Reshaping a Minibinder for Cytochrome C, One Replacement at a Time

The target is a cytochrome C from Gammaproteobacteria, a member of a family of small heme proteins that carry electrons. The binder is a minibinder of 64 residues. Nobody has measured binding here: every structure and every outcome below comes from a prediction model.

Target sequence: MPYKSKILWIFCSLHWTAVSGSAENNGEQLFLENCAECHQVDGKGIPNIYPALAGNELVQASGEDVALVLIIGRGEMPSFDGAISSEEMASIINYVRNSFGNKGESITGKSIESLQ
Starting design: LEEEMARLVGLSPEQAAKVRRLYEIRERLRRRVAATGSPYAALIVEELERYIVRRYGRFRRENQ

Computed backbone of the complex, before any changes:
Amino acid sequence: MPYKSKILWIFCSLHWTAVSGSAENNGEQLFLENCAECHQVDGKGIPNIYPALAGNELVQASGEDVALVLIIGRGEMPSFDGAISSEEMASIINYVRNSFGNKGESITGKSIESLQ
Amino acid sequence: LEEEMARLVGLSPEQAAKVRRLYEIRERLRRRVAATGSPYAALIVEELERYIVRRYGRFRRENQ
Repeated sequence: MPYKSKILWIFCSLHWTAVSGSAENNGEQLFLENCAECHQVDGKGIPNIYPALAGNELVQASGEDVALVLIIGRGEMPSFDGAISSEEMASIINYVRNSFGNKGESITGKSIESLQ
Repeated sequence: LEEEMARLVGLSPEQAAKVRRLYEIRERLRRRVAATGSPYAALIVEELERYIVRRYGRFRRENQ
């Protein structure tokens, strides 16, 4: 009778809580859930298919312009208008604009809501 | 700007303010394209014009 699976089960339970506690404002988690499939977890995209977010001029220049891309969509990037809230968009945008070597001023969900 | 807004009929004051802001952003992006040739800004300008028409649509239009 193999009891090895019980030990493995207990081990998985002990590590559950450690994984879920890392997000500051959930922007990283929202990026991973909504954006990373195309733009990749490192923000480098896929050459000639999905543009890089790392070192992206538009991303660094204006959070409002990034918000417009999320709201209106662009070619193969779907519109997120109605799929995620303006507060969620702000969290994603602020994460992206301050990750991958980018630096950008924060924007608010209210600012994004005014565009919708 | 004001010409384009005049073509959008049936807007509430809140919708009109949003449309004005979107057109202002479009003009800022057009200036960036002129200054730098940014292909990303140019694509956003194009998509933004379609979005405004789609969302606030002149199918109620400037005149029947």

The starting design has no reliable placement on the target. The model folds it with helices, two of which, helix 2 and helix 3, host most of the replacements that follow, but it does not settle how they meet cytochrome C. Contacts therefore cannot be read for this design. Each new design is compared with the current lead, which at this point is the starting design itself, and it takes over the lead only if it comes out ahead.

The first design carries L29N, in helix 2 of the binder. Leucine is greasy and asparagine is polar, so the replacement changes the character of the side chain at similar size. What L29 touches is unknown. The prediction sees no real difference, and the lead stays as it is. The new design is no better placed, so the contacts offer no explanation.

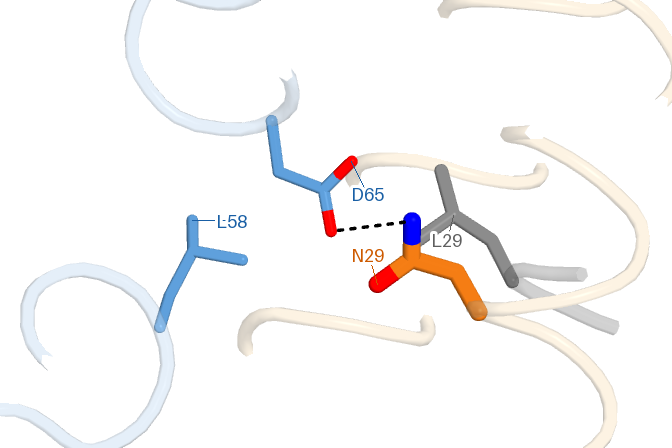
The L29N replacement near the target's L58 and D65, with the old side chain in gray, the new one in orange and the target in blue. Only one of the repeated predictions is pictured each time, with dashes for its possible hydrogen bonds; the text follows the consensus of the predictions, so the two can differ.

Next comes R21E, also in helix 2, which turns a positive side chain into a negative one. The partner of R21 cannot be read from the lead. This design comes out behind in the prediction and is set aside. Reversing a charge would hurt if R21 faces an acidic part of the target, but with the placement still unsettled that is only a possibility.

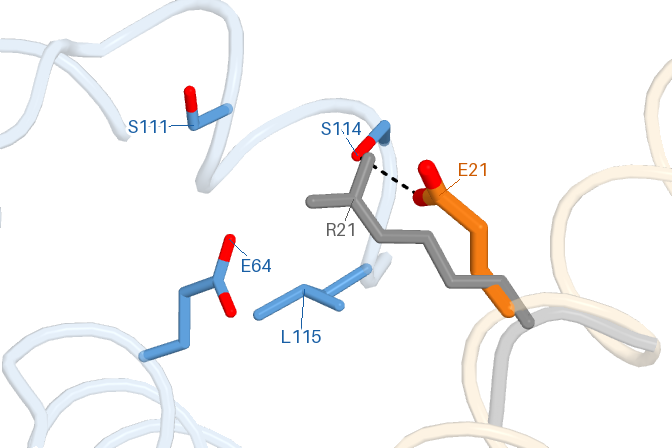
The R21E replacement near the target's E64, S111, S114 and L115.

L43I moves to helix 3 and exchanges one greasy side chain for another of the same size, branched differently. The surroundings of L43 are again unresolved. Predicted binding is essentially unchanged, and the lead keeps its leucine. Such a mild exchange may simply be too small to matter, though no contact is available to check this.

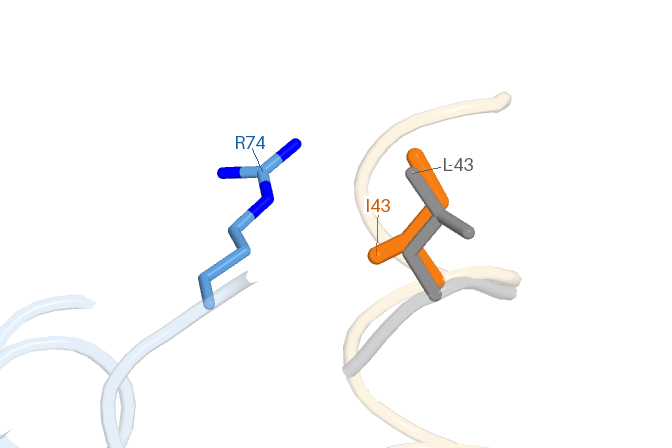
The L43I replacement near the target's R74.

E47N, further along helix 3, removes a negative charge and leaves a shorter polar side chain. Whether E47 has a charged partner on the target cannot be told from the lead. The design ranks level with it and is not carried forward. Without a dependable placement, this result says little about whether the charge is useful.

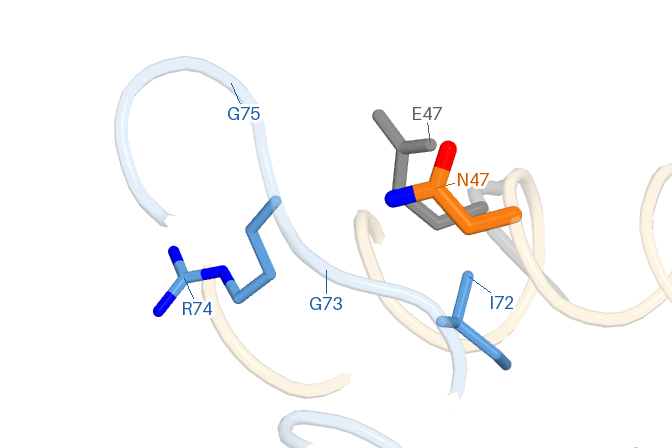
The E47N replacement near the target's I72, G73, R74 and G75.

The next design combines L22F/L29K/Y40K/Y56F. The first two sit in helix 2 and the others in helix 3. Together they enlarge one greasy side chain, add two positive charges and strip a hydroxyl from a tyrosine. None of the old residues has a readable contact. The combination is predicted to diminish binding, so all four are dropped. Nothing separates their effects, and the new placement is just as uncertain.

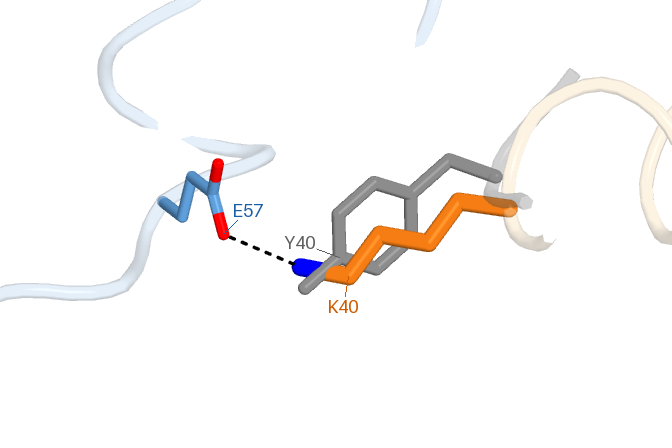
The Y40K replacement, with the old binder laid onto the new pose, near the target's E57.

L29F returns to position 29 in helix 2, this time keeping the side chain greasy but making it larger and aromatic. The contacts of L29 are still unresolved. The design matches the lead without passing it, and leucine stays. Tried alone, neither a polar nor an aromatic side chain has shifted the prediction here, and the model gives no contact that would say why.

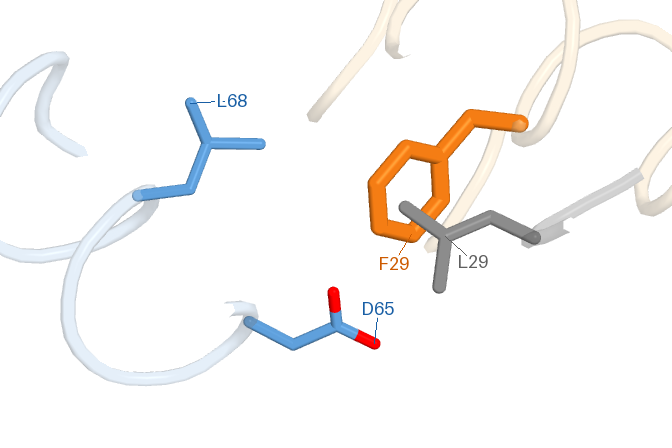
The L29F replacement near the target's D65 and L68.

I44T, in helix 3, replaces a greasy branched side chain with one of similar shape that carries a hydroxyl. I44 has no contact that can be trusted. This design comes out ahead in the prediction and becomes the current lead. T44 itself has no lasting contact with the target, so the gain cannot be credited to a new bond. What does change is that the binder's contacts can now be read residue by residue.

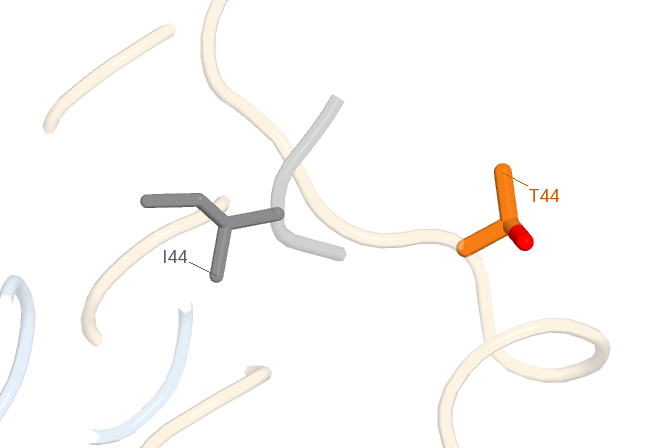
The I44T replacement, with the old binder laid onto the new pose and no target residue close enough to be drawn.

L43E puts a negative charge into helix 3. In the lead, L43 nestles against the target's L68, V69, I72 and R74. The design comes out behind, and the lead keeps L43. E43 does form a salt bridge with the target's R74, while the binder's Y40 and T44 also reach R74 and L48 reaches L68. In exchange, I25 and L29 let go of the target's D65, and R32 leaves A61. A likely reason is that one salt bridge does not repay the greasy contact given up at position 43.

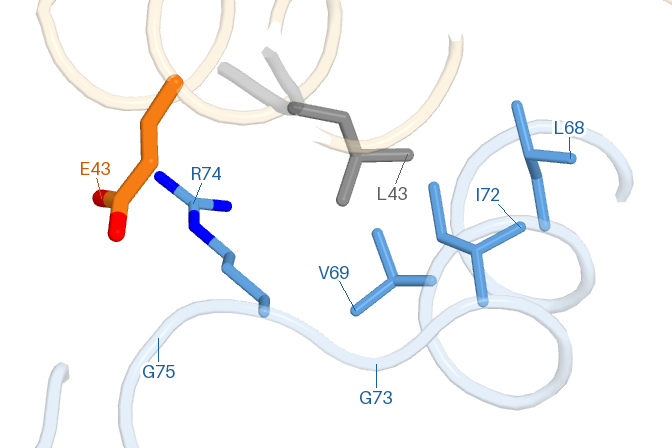
The L43E replacement near the target's L68, I72 and R74.

R55M lies toward the end of helix 3. R55 uses its side chain to hydrogen-bond to the backbone of Q116, the last residue of the target, and methionine cannot do the same. Even so, the design is predicted to boost binding by a wide margin and takes the lead. M55 rests against Q116 instead. Elsewhere, T44 now hydrogen-bonds to the target's R74, L48 meets L68, and the side chain of Y51 bonds to the backbone of L115. I25, R28 and R32 lose contacts with D65, S62 and A61 respectively. The benefit probably comes from this wider resettling more than from M55 alone.

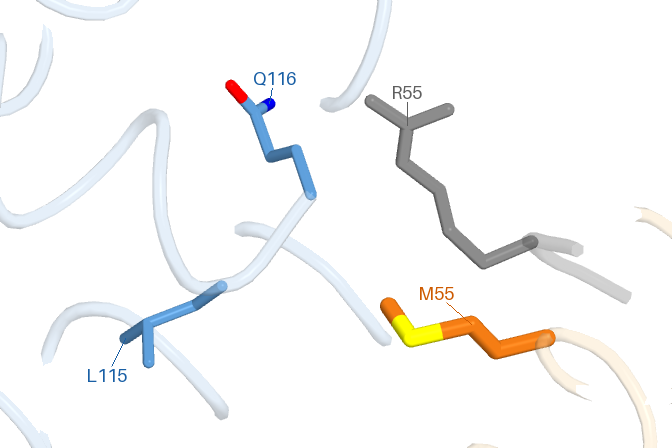
The R55M replacement, with the old binder laid onto the new pose, near the target's L115 and Q116.

L43E is now tried again, on the new lead. Here L43 lies only against the target's R74, so there is less greasy contact to lose than before. The design still falls behind, and leucine stays. E43 also lies against R74, but this time no salt bridge appears. The contacts look much alike before and after, and they do not explain the drop.

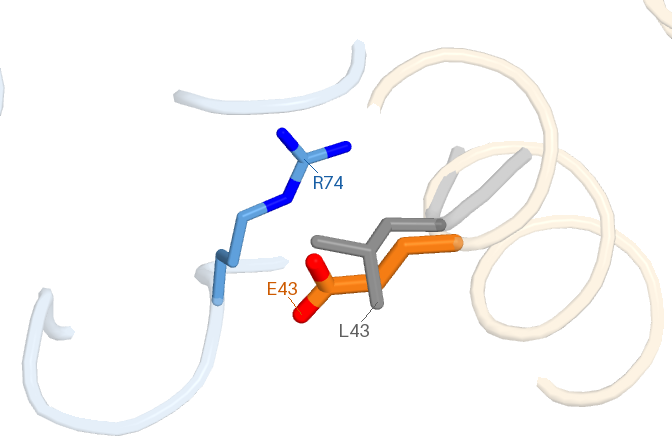
The L43E replacement on the updated lead, near the target's R74.

Y40Q sits at the start of helix 3. Y40 lies against the target's N56 and L58, and glutamine replaces its aromatic ring with a smaller polar group. The design comes out ahead and becomes the current lead. Q40 has only light contact with N56, L58 and R74, so its own contacts do not account for the improvement. The result does suggest that a large aromatic side chain is not needed here.

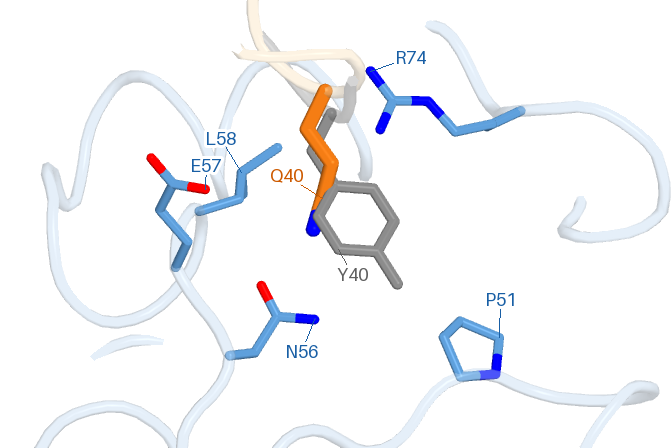
The Y40Q replacement near the target's N56, L58 and R74.

E46R reverses a charge in helix 3, at a position with no lasting contact with the target. The design comes out behind and is not kept. R46 finds no target contact either, but its neighborhood changes: the binder's R28 gains a hydrogen bond to the target's S62, while E47 loses its salt bridge with R74. Losing that bridge is a plausible cause, and it would make the effect of position 46 an indirect one.

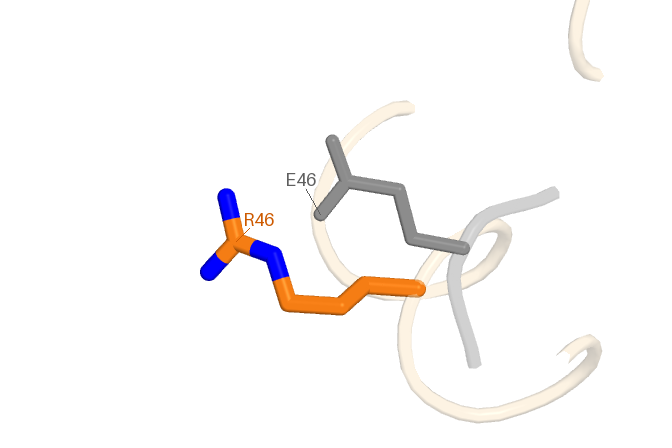
The E46R replacement, with no target residue close enough to be drawn.

P13A lies near the beginning of helix 2, away from the target. Proline is rigid and alanine is small and more flexible, but P13 touches nothing on cytochrome C. The prediction barely distinguishes the two designs, and the lead is unchanged. A13 makes no contact either, which fits a position that plays no direct part in the interface.

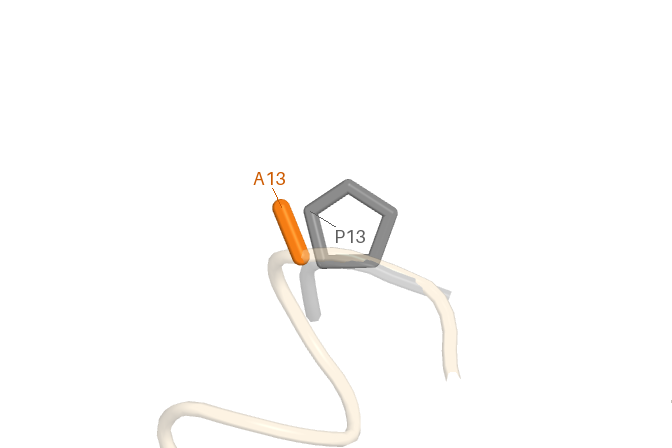
The P13A replacement, with no target residue close enough to be drawn.

The next design makes four replacements at once, R28H/Q40M/E47Q/L48R, the first in helix 2 and the rest in helix 3. In the lead, R28 forms a salt bridge with the target's D65, Q40 lightly meets N56, L58 and R74, E47 lies against I72 and R74 and bridges to R74, and L48 rests on L68. The design falls far behind and is discarded. Its placement becomes unreliable, so no new contacts can be read. The set weakens or removes charges that had partners and puts a positive charge where a greasy side chain met L68. Any of these could contribute, and none can be singled out.

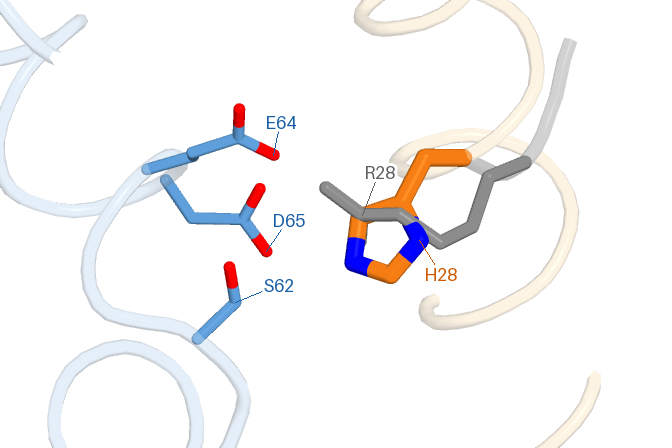
The R28H replacement, with the variant laid onto the earlier design's pose, near the target's S62, E64 and D65.

E49D, in helix 3, keeps the negative charge but shortens the side chain. E49 has no lasting contact with the target. The outcome is a tie, and glutamate remains in the lead. D49 makes no contact either, so a small change facing away from the interface appears to cost nothing.

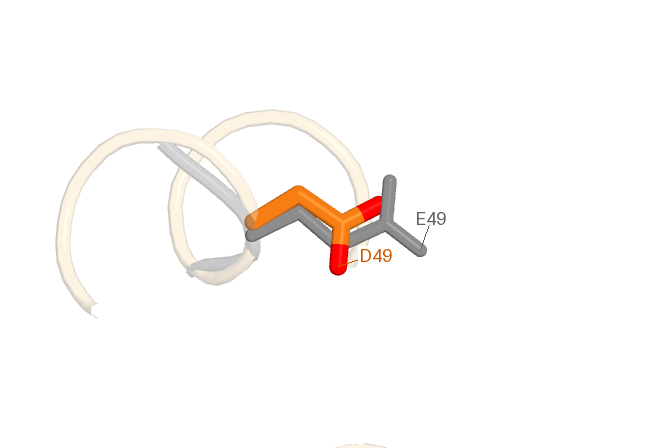
The E49D replacement, with no target residue close enough to be drawn.

E47K tests position 47 by itself, swapping negative for positive. E47 lies against the target's I72 and R74 and forms a salt bridge with R74. The design comes out far behind, and E47 stays. K47 hydrogen-bonds through its side chain to the backbone of I72 and touches I72 and G73, while the binder's I25 loses L68. The new bond evidently does not compensate. The likely reason is charge: lysine cannot pair with the positive R74 and would tend to repel it.

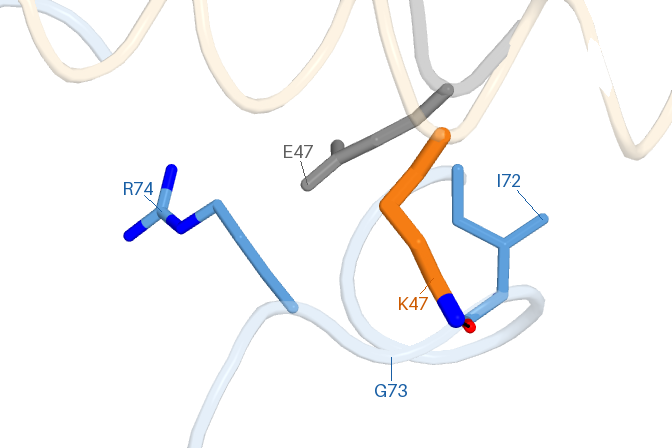
The E47K replacement near the target's I72, G73 and R74.

Another design of four replacements follows, L22Y/L43S/R54S/R58F, with position 22 in helix 2 and the others in helix 3. L22 rests on the target's L115, L43 lies against R74, R54 lightly meets I72, and the side chain of R58 hydrogen-bonds to the backbone of Q116. This design, too, is predicted to diminish binding severely, and the lead is kept. Y22 gains contact with L68 and a bond to the backbone of L115, but S43 only grazes R74, while S54 and F58 have no lasting contact. E47 also loses its salt bridge with R74. Those polar losses may outweigh the gains at Y22, though the four effects cannot be separated.

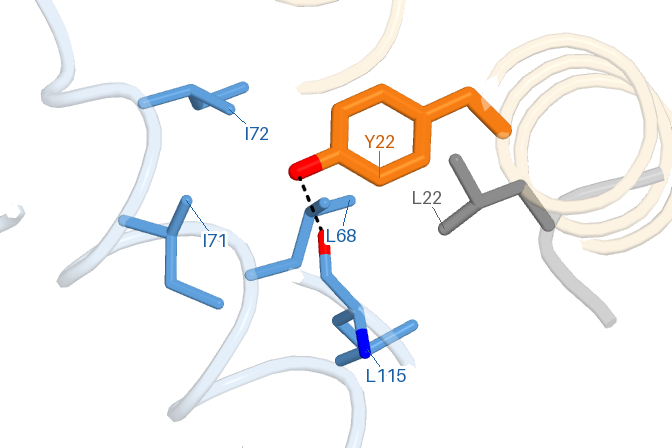
The L22Y replacement near the target's L68, I71, I72 and L115.

The next combination is G10R/L29N/L43E/E46R, spanning a loop, helix 2 and two places in helix 3. G10 and E46 have no lasting target contact, L29 only lightly meets D65, and L43 lies against R74. The design comes out ahead and becomes the current lead. N29 now hydrogen-bonds to the target's D65, E43 still lies against R74, and R10 and R46 touch nothing. R28 also gains a bond to S62. A polar side chain suits the acidic D65 better than leucine does, which may help. Yet L43E and E46R each fell behind when tried alone, so the credit belongs to the set.

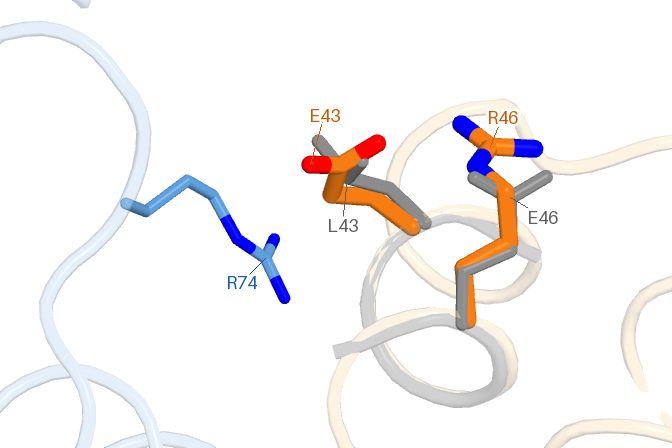
The L43E and E46R replacements near the target's R74.

L22V trims a greasy side chain in helix 2. L22 rests on the target's L115. The prediction places this design level with the lead, so leucine stays. V22 keeps the contact with L115. Y51 gains L68, while Q40, E47 and M55 lose contacts with L58, I72 and Q116 respectively. Preserving the greasy contact at position 22 probably explains much of the tie.

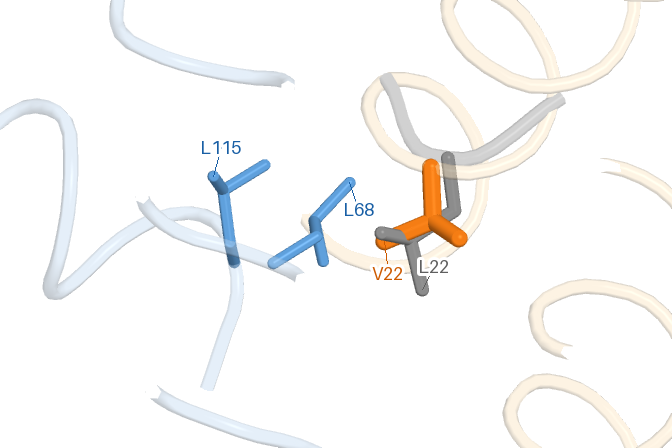
The L22V replacement near the target's L68 and L115.

The best design overall is therefore the one that brought in G10R/L29N/L43E/E46R on top of I44T, R55M and Y40Q. It is predicted to bind far better than the starting design, and its placement on the target is now confident.

Final design: LEEEMARLVRLSPEQAAKVRRLYEIRERNRRRVAATGSPQAAETVRELERYIVRMYGRFRRENQ

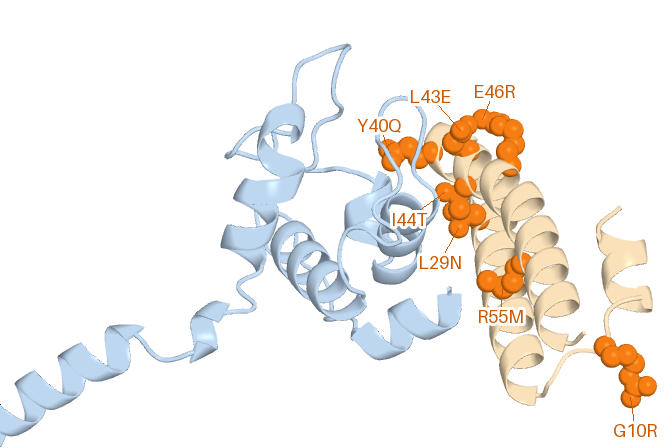
The whole complex, with the target in pale blue, the binder in pale orange and the side chains that differ from the start shown as orange spheres.

What does this target want from a binder? The predictions favor matching charges first. On helix 2, R21, R28 and R32 form salt bridges with the target's acidic E64 and D65, and N29 adds a hydrogen bond to D65. Keep position 21 positive, since reversing it alone came out behind. On helix 3, E47 pairs with the target's R74. A positive side chain there is the clearest thing to avoid, as E47K showed by itself.

Between these charges, the predictions favor greasy contact. L22 and I25 meet the target's L115, and I25 and L48 meet L68. Valine serves about as well as leucine at position 22. Y51 covers I71 and I72 and bonds to the backbone of L115. At the target's tail, K18, M55 and R58 all engage Q116, and methionine is preferred to arginine at position 55.

Other lessons need more care. Glutamine is favored over tyrosine at position 40, and threonine over isoleucine at 44, where it reaches R74 in the best design. Glutamate at 43 and arginine at 46 are favored only as part of the winning set, so neither should be borrowed alone. Positions 13 and 49, which touch nothing, tolerated the mild changes tried. All of this remains a set of predictions, and whether the design truly binds is still unknown.